Mutating a minibinder against YdiV

The target was the bacterial anti-FlhC(2)FlhD(4) factor YdiV.

Target sequence: MTLPLSVNLSALQLMHPGMVSELLELLNRYRIQSGTLILEVTESRRIDDPHAAVAILRPLRNAGVRIALDDFGMGYAGLRQLQHMKSLPVDILKIDKMFVDGLPDDHSMVTAIILMARSLNLQLIAEGVENEAQRAWLEQAGLTWRKASVCSPRSRGYL

Starting binder sequence: MIEFDEEDLKELERIAEKMKEAGDIEAYMETKMSVENLRDYGLKEVLIFFYENEKMLIRRAKKKGKDVTLRKKVLEVFEKMLKEVN

This is the structural model for those sequences.
């Protein structure tokens, strides 16, 4: 596997007994190169115990899995995510789509996040890029970016 | 790593208490969390993020017709702190 592969897991799923061991075994079985797998963790109330989260995430990181904090946002949510990152072994921040939506005209928040991420030695990923102007700004700023996902939930006939 | 001026951090805490007294629990919690993060990180770049974040929060509060006087005071403290570390 030579391309980054992302897996999205909640803190609750990571705490399930045996999850870390099974993931480590799969990485070894399939000879996944270090840095290829990105584990995307969505913040939840379960990250309130950073010692437990570290015990889960550090072995994965030591095995070459990169840890991304998903949906880094603003207001209380962003402040709480920062509070947790002091203790968690995070390598990547994923910028909330709301900040991408304002590019290139409203870029002050993304610029501030870039400066902060550099100081924290974190990589940034911007998702939800929908147009060329957003892409061009992000590439000029040196950020990794992804197009908008097509796997969003749909409300038709279910919800 | 820097230690932000304790008097500035105490001023933010005083403003947060006024937010609580005014019933603005969201602003209170956000301001208290900002102080905790500034103590924990000690980085100018985290303060820059908080400054930009507060500007955005002021815009959102204004659109909702909320009083932003105390948030503007928080913003003023962040501006003062930024000048002190430059």
């Amino acid at each position: 596997m030579t391309l980054p592969l992302s897996v999205n897991l909640s803190a609750l799923q990571l705490m399930h007994p045996g999850m870390v061991s099974e993931l480590l075994e799969l990485l070894n079985r399939y000879r996944i190169q270090s840095g290829t797998l990105i584990l995307e963790v969505t913040e939840s109330r379960r990250i309130d115990d950073p010692h437990a989260a570290v015990a889960i995430l550090r072995p994965l990181r030591n095995a070459g899995v990169r840890i991304a904090l998903d949906d880094f946002g603003m207001g209380y949510a962003g402040l709480r995510q920062l509070q947790h990152m002091k203790s968690l072994p995070v390598d990547i921040l994923k910028i909330d789509k709301m900040f991408v939506d304002g590019l290139p005209d409203d870029h002050s928040m993304v610029t501030a996040i870039i400066l902060m991420a550099r100081s924290l030695n974190l990589q940034l990923i911007a998702e939800g890029v929908e147009n060329e102007a957003q892409r061009a700004w992000l590439e000029q700023a040196g950020l990794t970016w992804r197009k908008a996902s097509v796997c969003s939930p749909r409300s038709r006939g279910y919800l | 790593m820097i230690e932000f001026d304790e008097e500035d951090l105490k001023e933010l805490e005083r403003i947060a208490e006024k937010m609580k007294e005014a019933g603005d629990i969201e602003a209170y919690m956000e301001t208290k969390m900002s102080v905790e993060n500034l103590r924990d990180y000690g980085l100018k770049e985290v303060l820059i993020f908080f400054y930009e974040n507060e500007k955005m929060l002021i815009r959102r509060a204004k659109k909702k017709g909320k009083d932003v006087t105390l948030r503007k005071k928080v913003l003023e403290v962040f501006e003062k702190m930024l000048k002190e570390v430059n």

All structures and binding changes described here were predicted by computer, not measured.

For binding to the target, the first candidate's mutations, Ile48Val and Arg59Lys, were predicted to be inconsequential. In the binder's third helix, Ile48 had touched target Ala112 and Leu115, and the shorter valine reached only Ala112. Lys59 lost arginine's faint contact with target Asp106. Both lost contacts seemed peripheral, and the starting design remained the parent sequence.

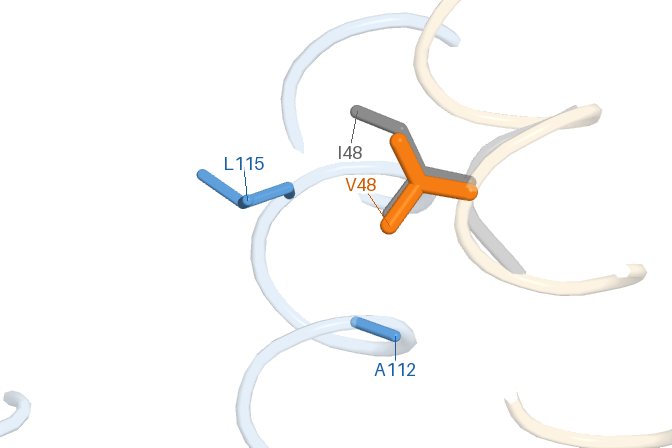
Ile48Val beside target Ala112 and Leu115, with the old side chain gray, the new one orange and target residues blue. Throughout, dashed lines are the polar contacts of just the one model drawn; the description keeps to bonds found in a majority of the models.

Under Met29Ser and Met33Leu, both in the second helix, predicted affinity moved upward. Ser29 still touched target Tyr76, and Leu33 kept methionine's contacts with target Tyr76, Leu79, Arg80 and Gln83. Leucine may have filled that site with less flexibility to lose, but the unchanged contacts could not assign credit. This candidate became the parent sequence.

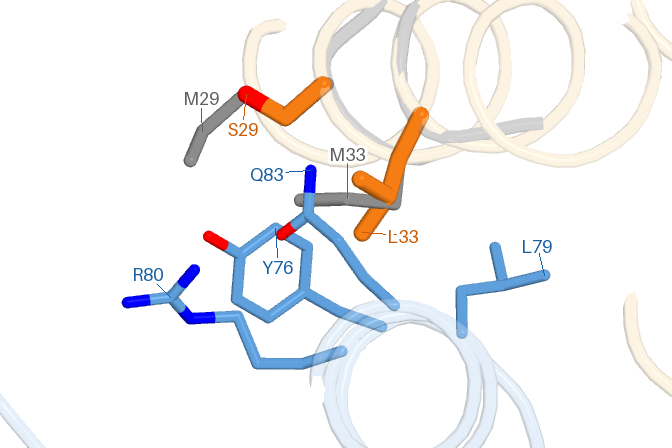
Met33Leu and Met29Ser with target Tyr76, Leu79, Arg80 and Gln83.

With Glu52Val and Leu57Ala in place in the third helix, modelled binding was much weaker than for the parent sequence. Val52 gave up glutamate's hydrogen bond to target Ser108 and lay against Ser108, Met109 and Ala112. Ala57 lost leucine's hold on target Met74 and Gly75, and several contacts shifted elsewhere. Neither mutation could be blamed individually, and the pair was dropped.

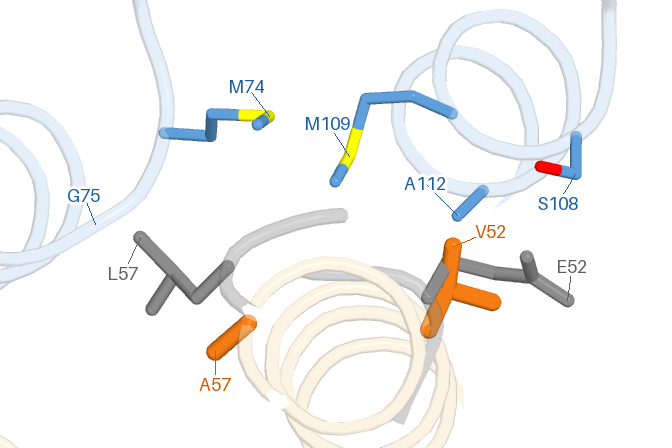
Glu52Val and Leu57Ala with target Met74, Gly75, Ser108, Met109 and Ala112.

The candidate carrying Phe50Tyr and Leu57Val showed a predicted loss in affinity and was set aside. Tyr50, in the third helix, kept phenylalanine's contacts with target Leu79 and Leu82, while Val57 retained target Met74 but lost Gly75. Placing a hydroxyl beside two leucines may have been costly, although this was not tested alone.

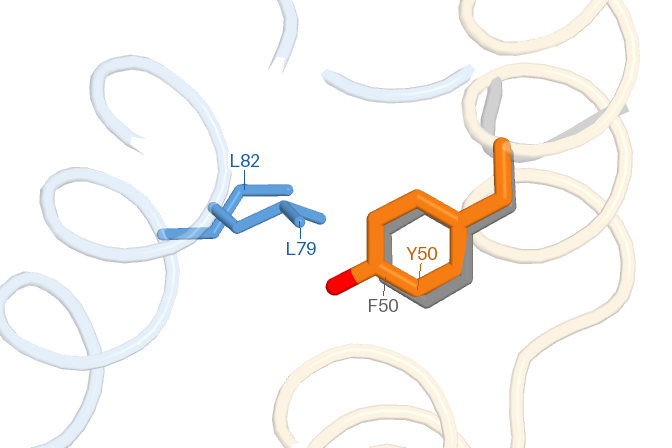
Phe50Tyr beside target Leu79 and Leu82.

Adding Glu36Arg and Arg60Glu was expected to make binding no different. In the second helix, Arg36 touched target Gln83 without glutamate's hydrogen bond. In the third, Glu60 only grazed target Met74, where arginine had rested. Tolerance of both charge reversals suggested that neither charge was critical, and the parent sequence stood.

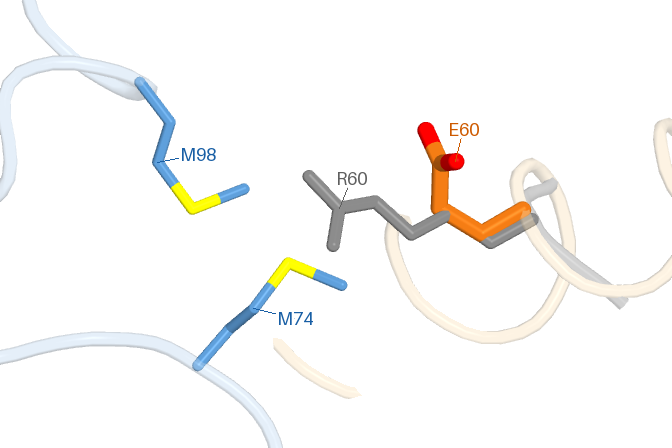
Arg60Glu near target Met74 and Met98.

Predicted affinity following Asn53Phe and Arg60Met turned out far lower. Asn53, in the third helix, had touched target Met74 and Met109 and hydrogen-bonded to the backbone of Gly75. The binder now took a different pose, with Phe53 against target Val7, Leu9, Leu23 and Leu26, and Met60 against target His16, Gly18, Met19 and Glu22. A bulky ring unable to make that hydrogen bond plausibly suited the original site poorly. The candidate was discarded.

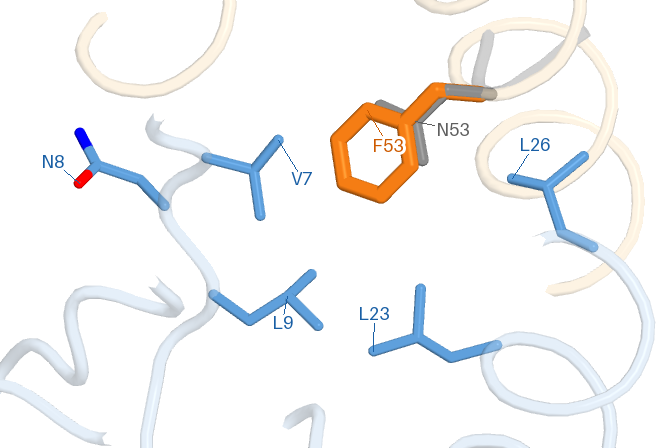
Asn53Phe with target Val7, Asn8, Leu9, Leu23 and Leu26, with the old binder laid onto the new pose.

For binding to the target, Leu43Ile with Arg60Leu was predicted to be very harmful, and neither was kept. Leu43, in the loop between the second and third helices, had brushed target Ser119 and Leu120, and Arg60 had touched target Met74. The candidate could not be placed reliably on the target, a result these modest contacts did not explain.

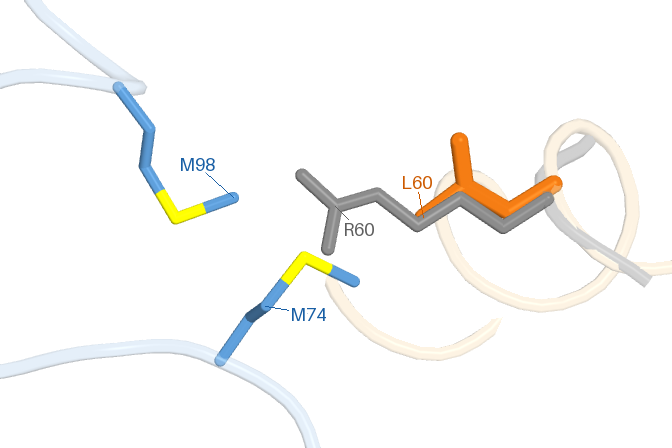
Arg60Leu near target Met74 and Met98, with the variant laid onto the earlier design's pose.

Under Leu33Ile and Ser34Ala, computed affinity moved downward. Ile33 kept target Tyr76, Leu79 and Gln83 but lost Arg80, and Ala34 lost serine's slight contact with target Leu79. Binder Asn37 and Asn53 also lost hydrogen bonds to the target backbone. Isoleucine branches close to the main chain, which may have changed how the second helix sat. The parent sequence was retained.

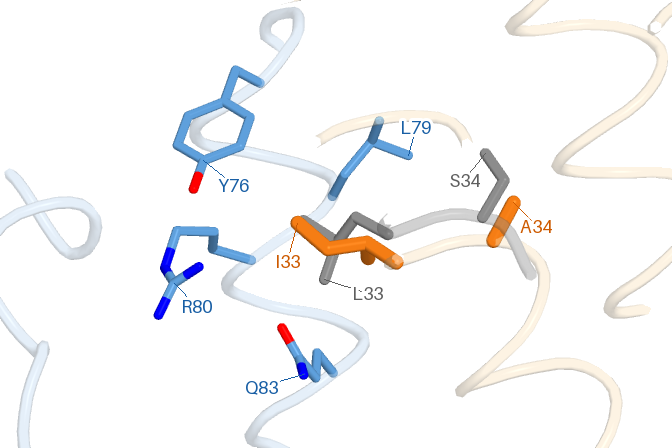
Leu33Ile and Ser34Ala with target Tyr76, Leu79, Arg80 and Gln83.

With Leu33Ile and Phe49Arg in place, predicted binding was far weaker than for the parent sequence, and no dependable pose emerged. Phe49, in the third helix, had sat among target Phe72, Met109, Ile113 and Met116. Burying a charge among such hydrophobic residues is expensive, making arginine the likelier cause, though Ile33 may have contributed. Both were rejected.

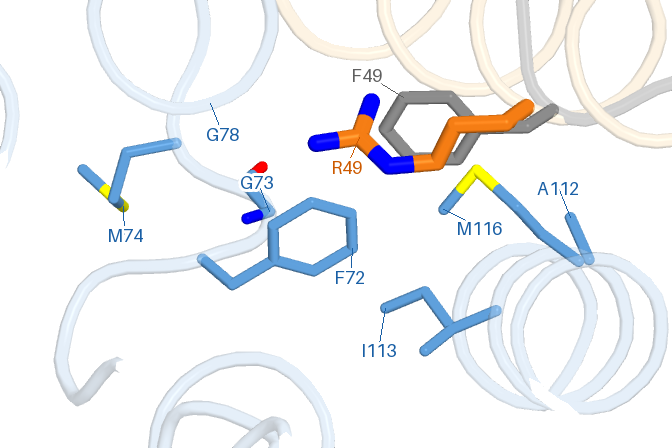
Phe49Arg with target Phe72, Gly73, Met74, Gly78, Ala112, Ile113 and Met116.

The candidate combining Asn37Leu and Glu52Val showed a predicted gain in affinity. In the second helix, Leu37 traded asparagine's hydrogen bonds to the target backbone for packing against Leu79, while still touching Leu82 and Gln83. Val52 again exchanged the hydrogen bond to target Ser108 for contact with Ser108, Met109 and Ala112, and binder Phe49 now also reached target Leu82. Better hydrophobic coverage probably outweighed the lost bonds, though the credit could not be divided. This became the parent sequence.

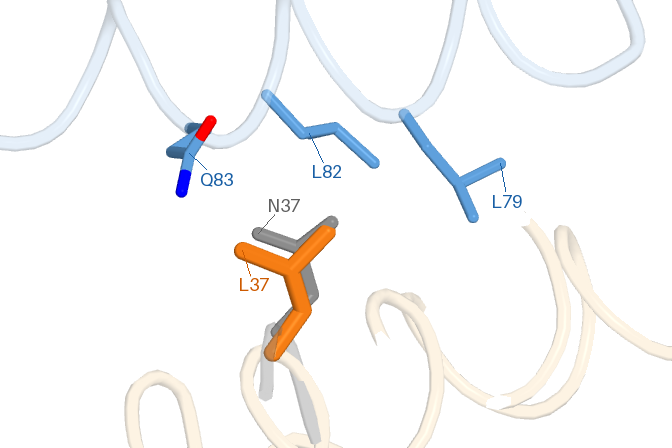
Asn37Leu beside target Leu79, Leu82 and Gln83.

Adding Leu43Lys and Arg60Met was expected to leave binding about the same. Lys43 kept the loop's contact with target Leu120 and added Ser119, while Met60 rested on target Met74 as arginine had. Neither was adopted, but tolerance of Met60 here pointed to Asn53Phe as the likelier cause of the earlier change of pose.

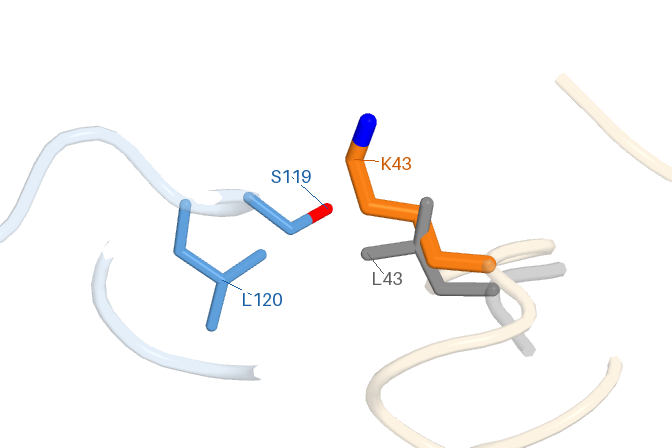
Leu43Lys near target Ser119 and Leu120.

Predicted affinity following Ser29Met and Leu43Lys turned out essentially unchanged, so the parent sequence stayed. Met29 touched target Tyr76 as serine had, and Lys43 touched target Leu120 as leucine had. Since restoring methionine had little apparent effect, Leu33 seemed the likelier source of the second candidate's gain.

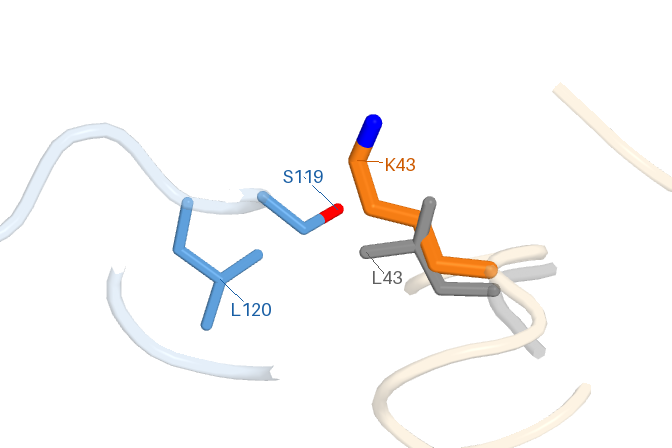
Leu43Lys with target Ser119 and Leu120.

For binding to the target, Leu33Ile with Leu37Ile was computed to be very harmful. Ile33 lost target Gln83, while Ile37 kept target Leu79, Leu82 and Gln83. Farther away, binder Leu43 lost target Leu120 and binder Glu45 lost target Met116. These changes hardly explained so large a drop, but isoleucine's shape and lower helix propensity may have mattered. The candidate was dropped.

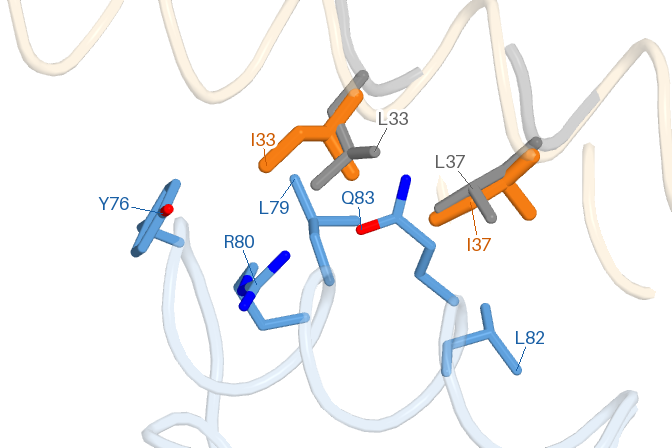
Leu33Ile and Leu37Ile with target Tyr76, Leu79, Arg80, Leu82 and Gln83.

Under Leu37Gln and Phe49Lys, predicted affinity moved sharply downward, and the pose became uncertain. Leu37 had covered target Leu79, Leu82 and Gln83, and Phe49 had met target Phe72, Leu82, Met109, Ile113 and Met116. Because polar asparagine had been workable at binder position 37, the charge at 49 was the stronger suspect. Neither mutation was kept.

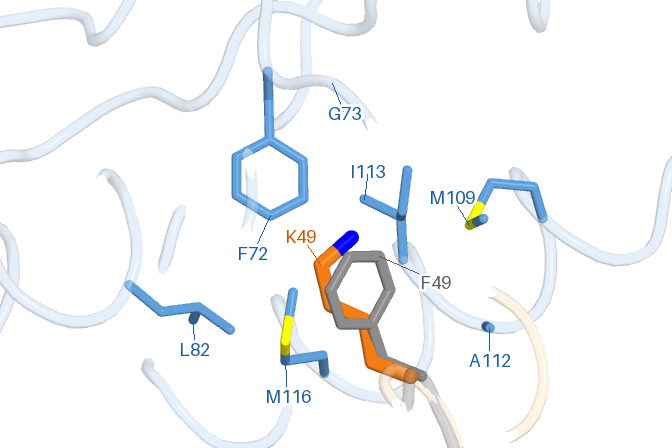
Phe49Lys with target Phe72, Gly73, Leu82, Met109, Ala112, Ile113 and Met116, with the variant laid onto the earlier design's pose.

With Leu57Ala and Glu79Lys in place, modelled binding was about the same as for the parent sequence, which was retained. Ala57 again lost target Met74 and Gly75, while binder position 79, in the fourth helix, made no lasting target contact either way. Val52 and Ala57 were thus tolerated together here, so their earlier heavy loss apparently depended on the surrounding sequence, perhaps on the absence of Leu37.

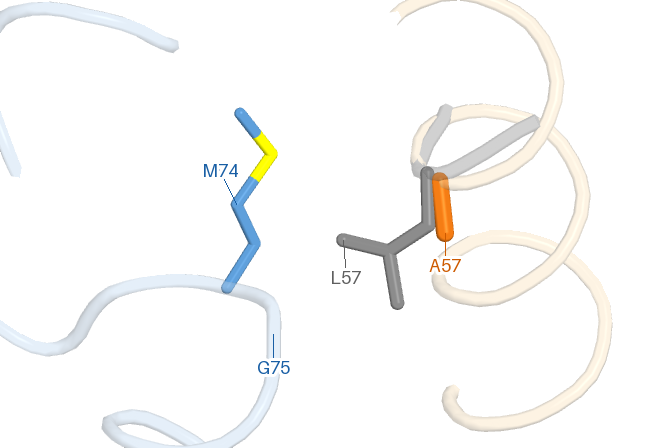
Leu57Ala beside target Met74 and Gly75.

The best design was the tenth candidate, carrying Met29Ser, Met33Leu, Asn37Leu and Glu52Val. Its interface was modelled with confidence, and it was predicted to bind far better than the starting design.

Final binder sequence: MIEFDEEDLKELERIAEKMKEAGDIEAYSETKLSVELLRDYGLKEVLIFFYVNEKMLIRRAKKKGKDVTLRKKVLEVFEKMLKEVN

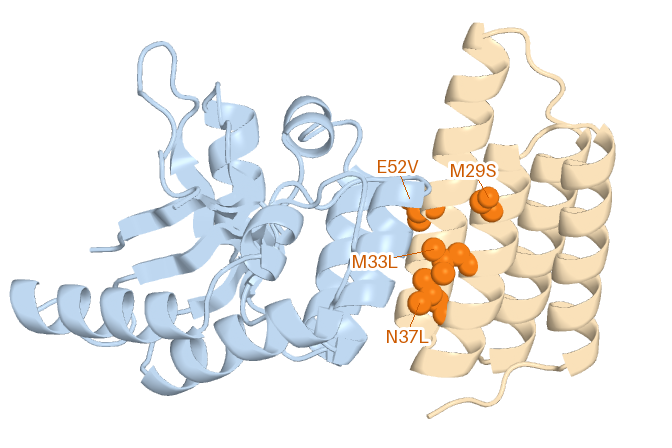
The final complex, with the target pale blue, the binder pale orange and side chains that differ from the start as orange spheres.

Overall, the predictions favored a hydrophobic face spread across two binder helices. Leucines at binder positions 33 and 37 and Phe50 covered the target helix running through Tyr76, Leu79, Leu82 and Gln83. Phe49 sat among target Phe72, Leu82, Met109, Ile113 and Met116, with Val52 nearby against Met109 and Ala112. Small, polar Asn53 supplied a hydrogen bond to the backbone of target Gly75. Binder positions 29, 36, 48 and 59 accepted substitutions, whereas 43, 57 and 60 gave mixed results.

The predictions argued against positive charge at binder position 49, isoleucine at 33 or 37, a bulky ring at 53 and, more tentatively, tyrosine at 50. Because every candidate carried two mutations, each of these preferences remained an inference.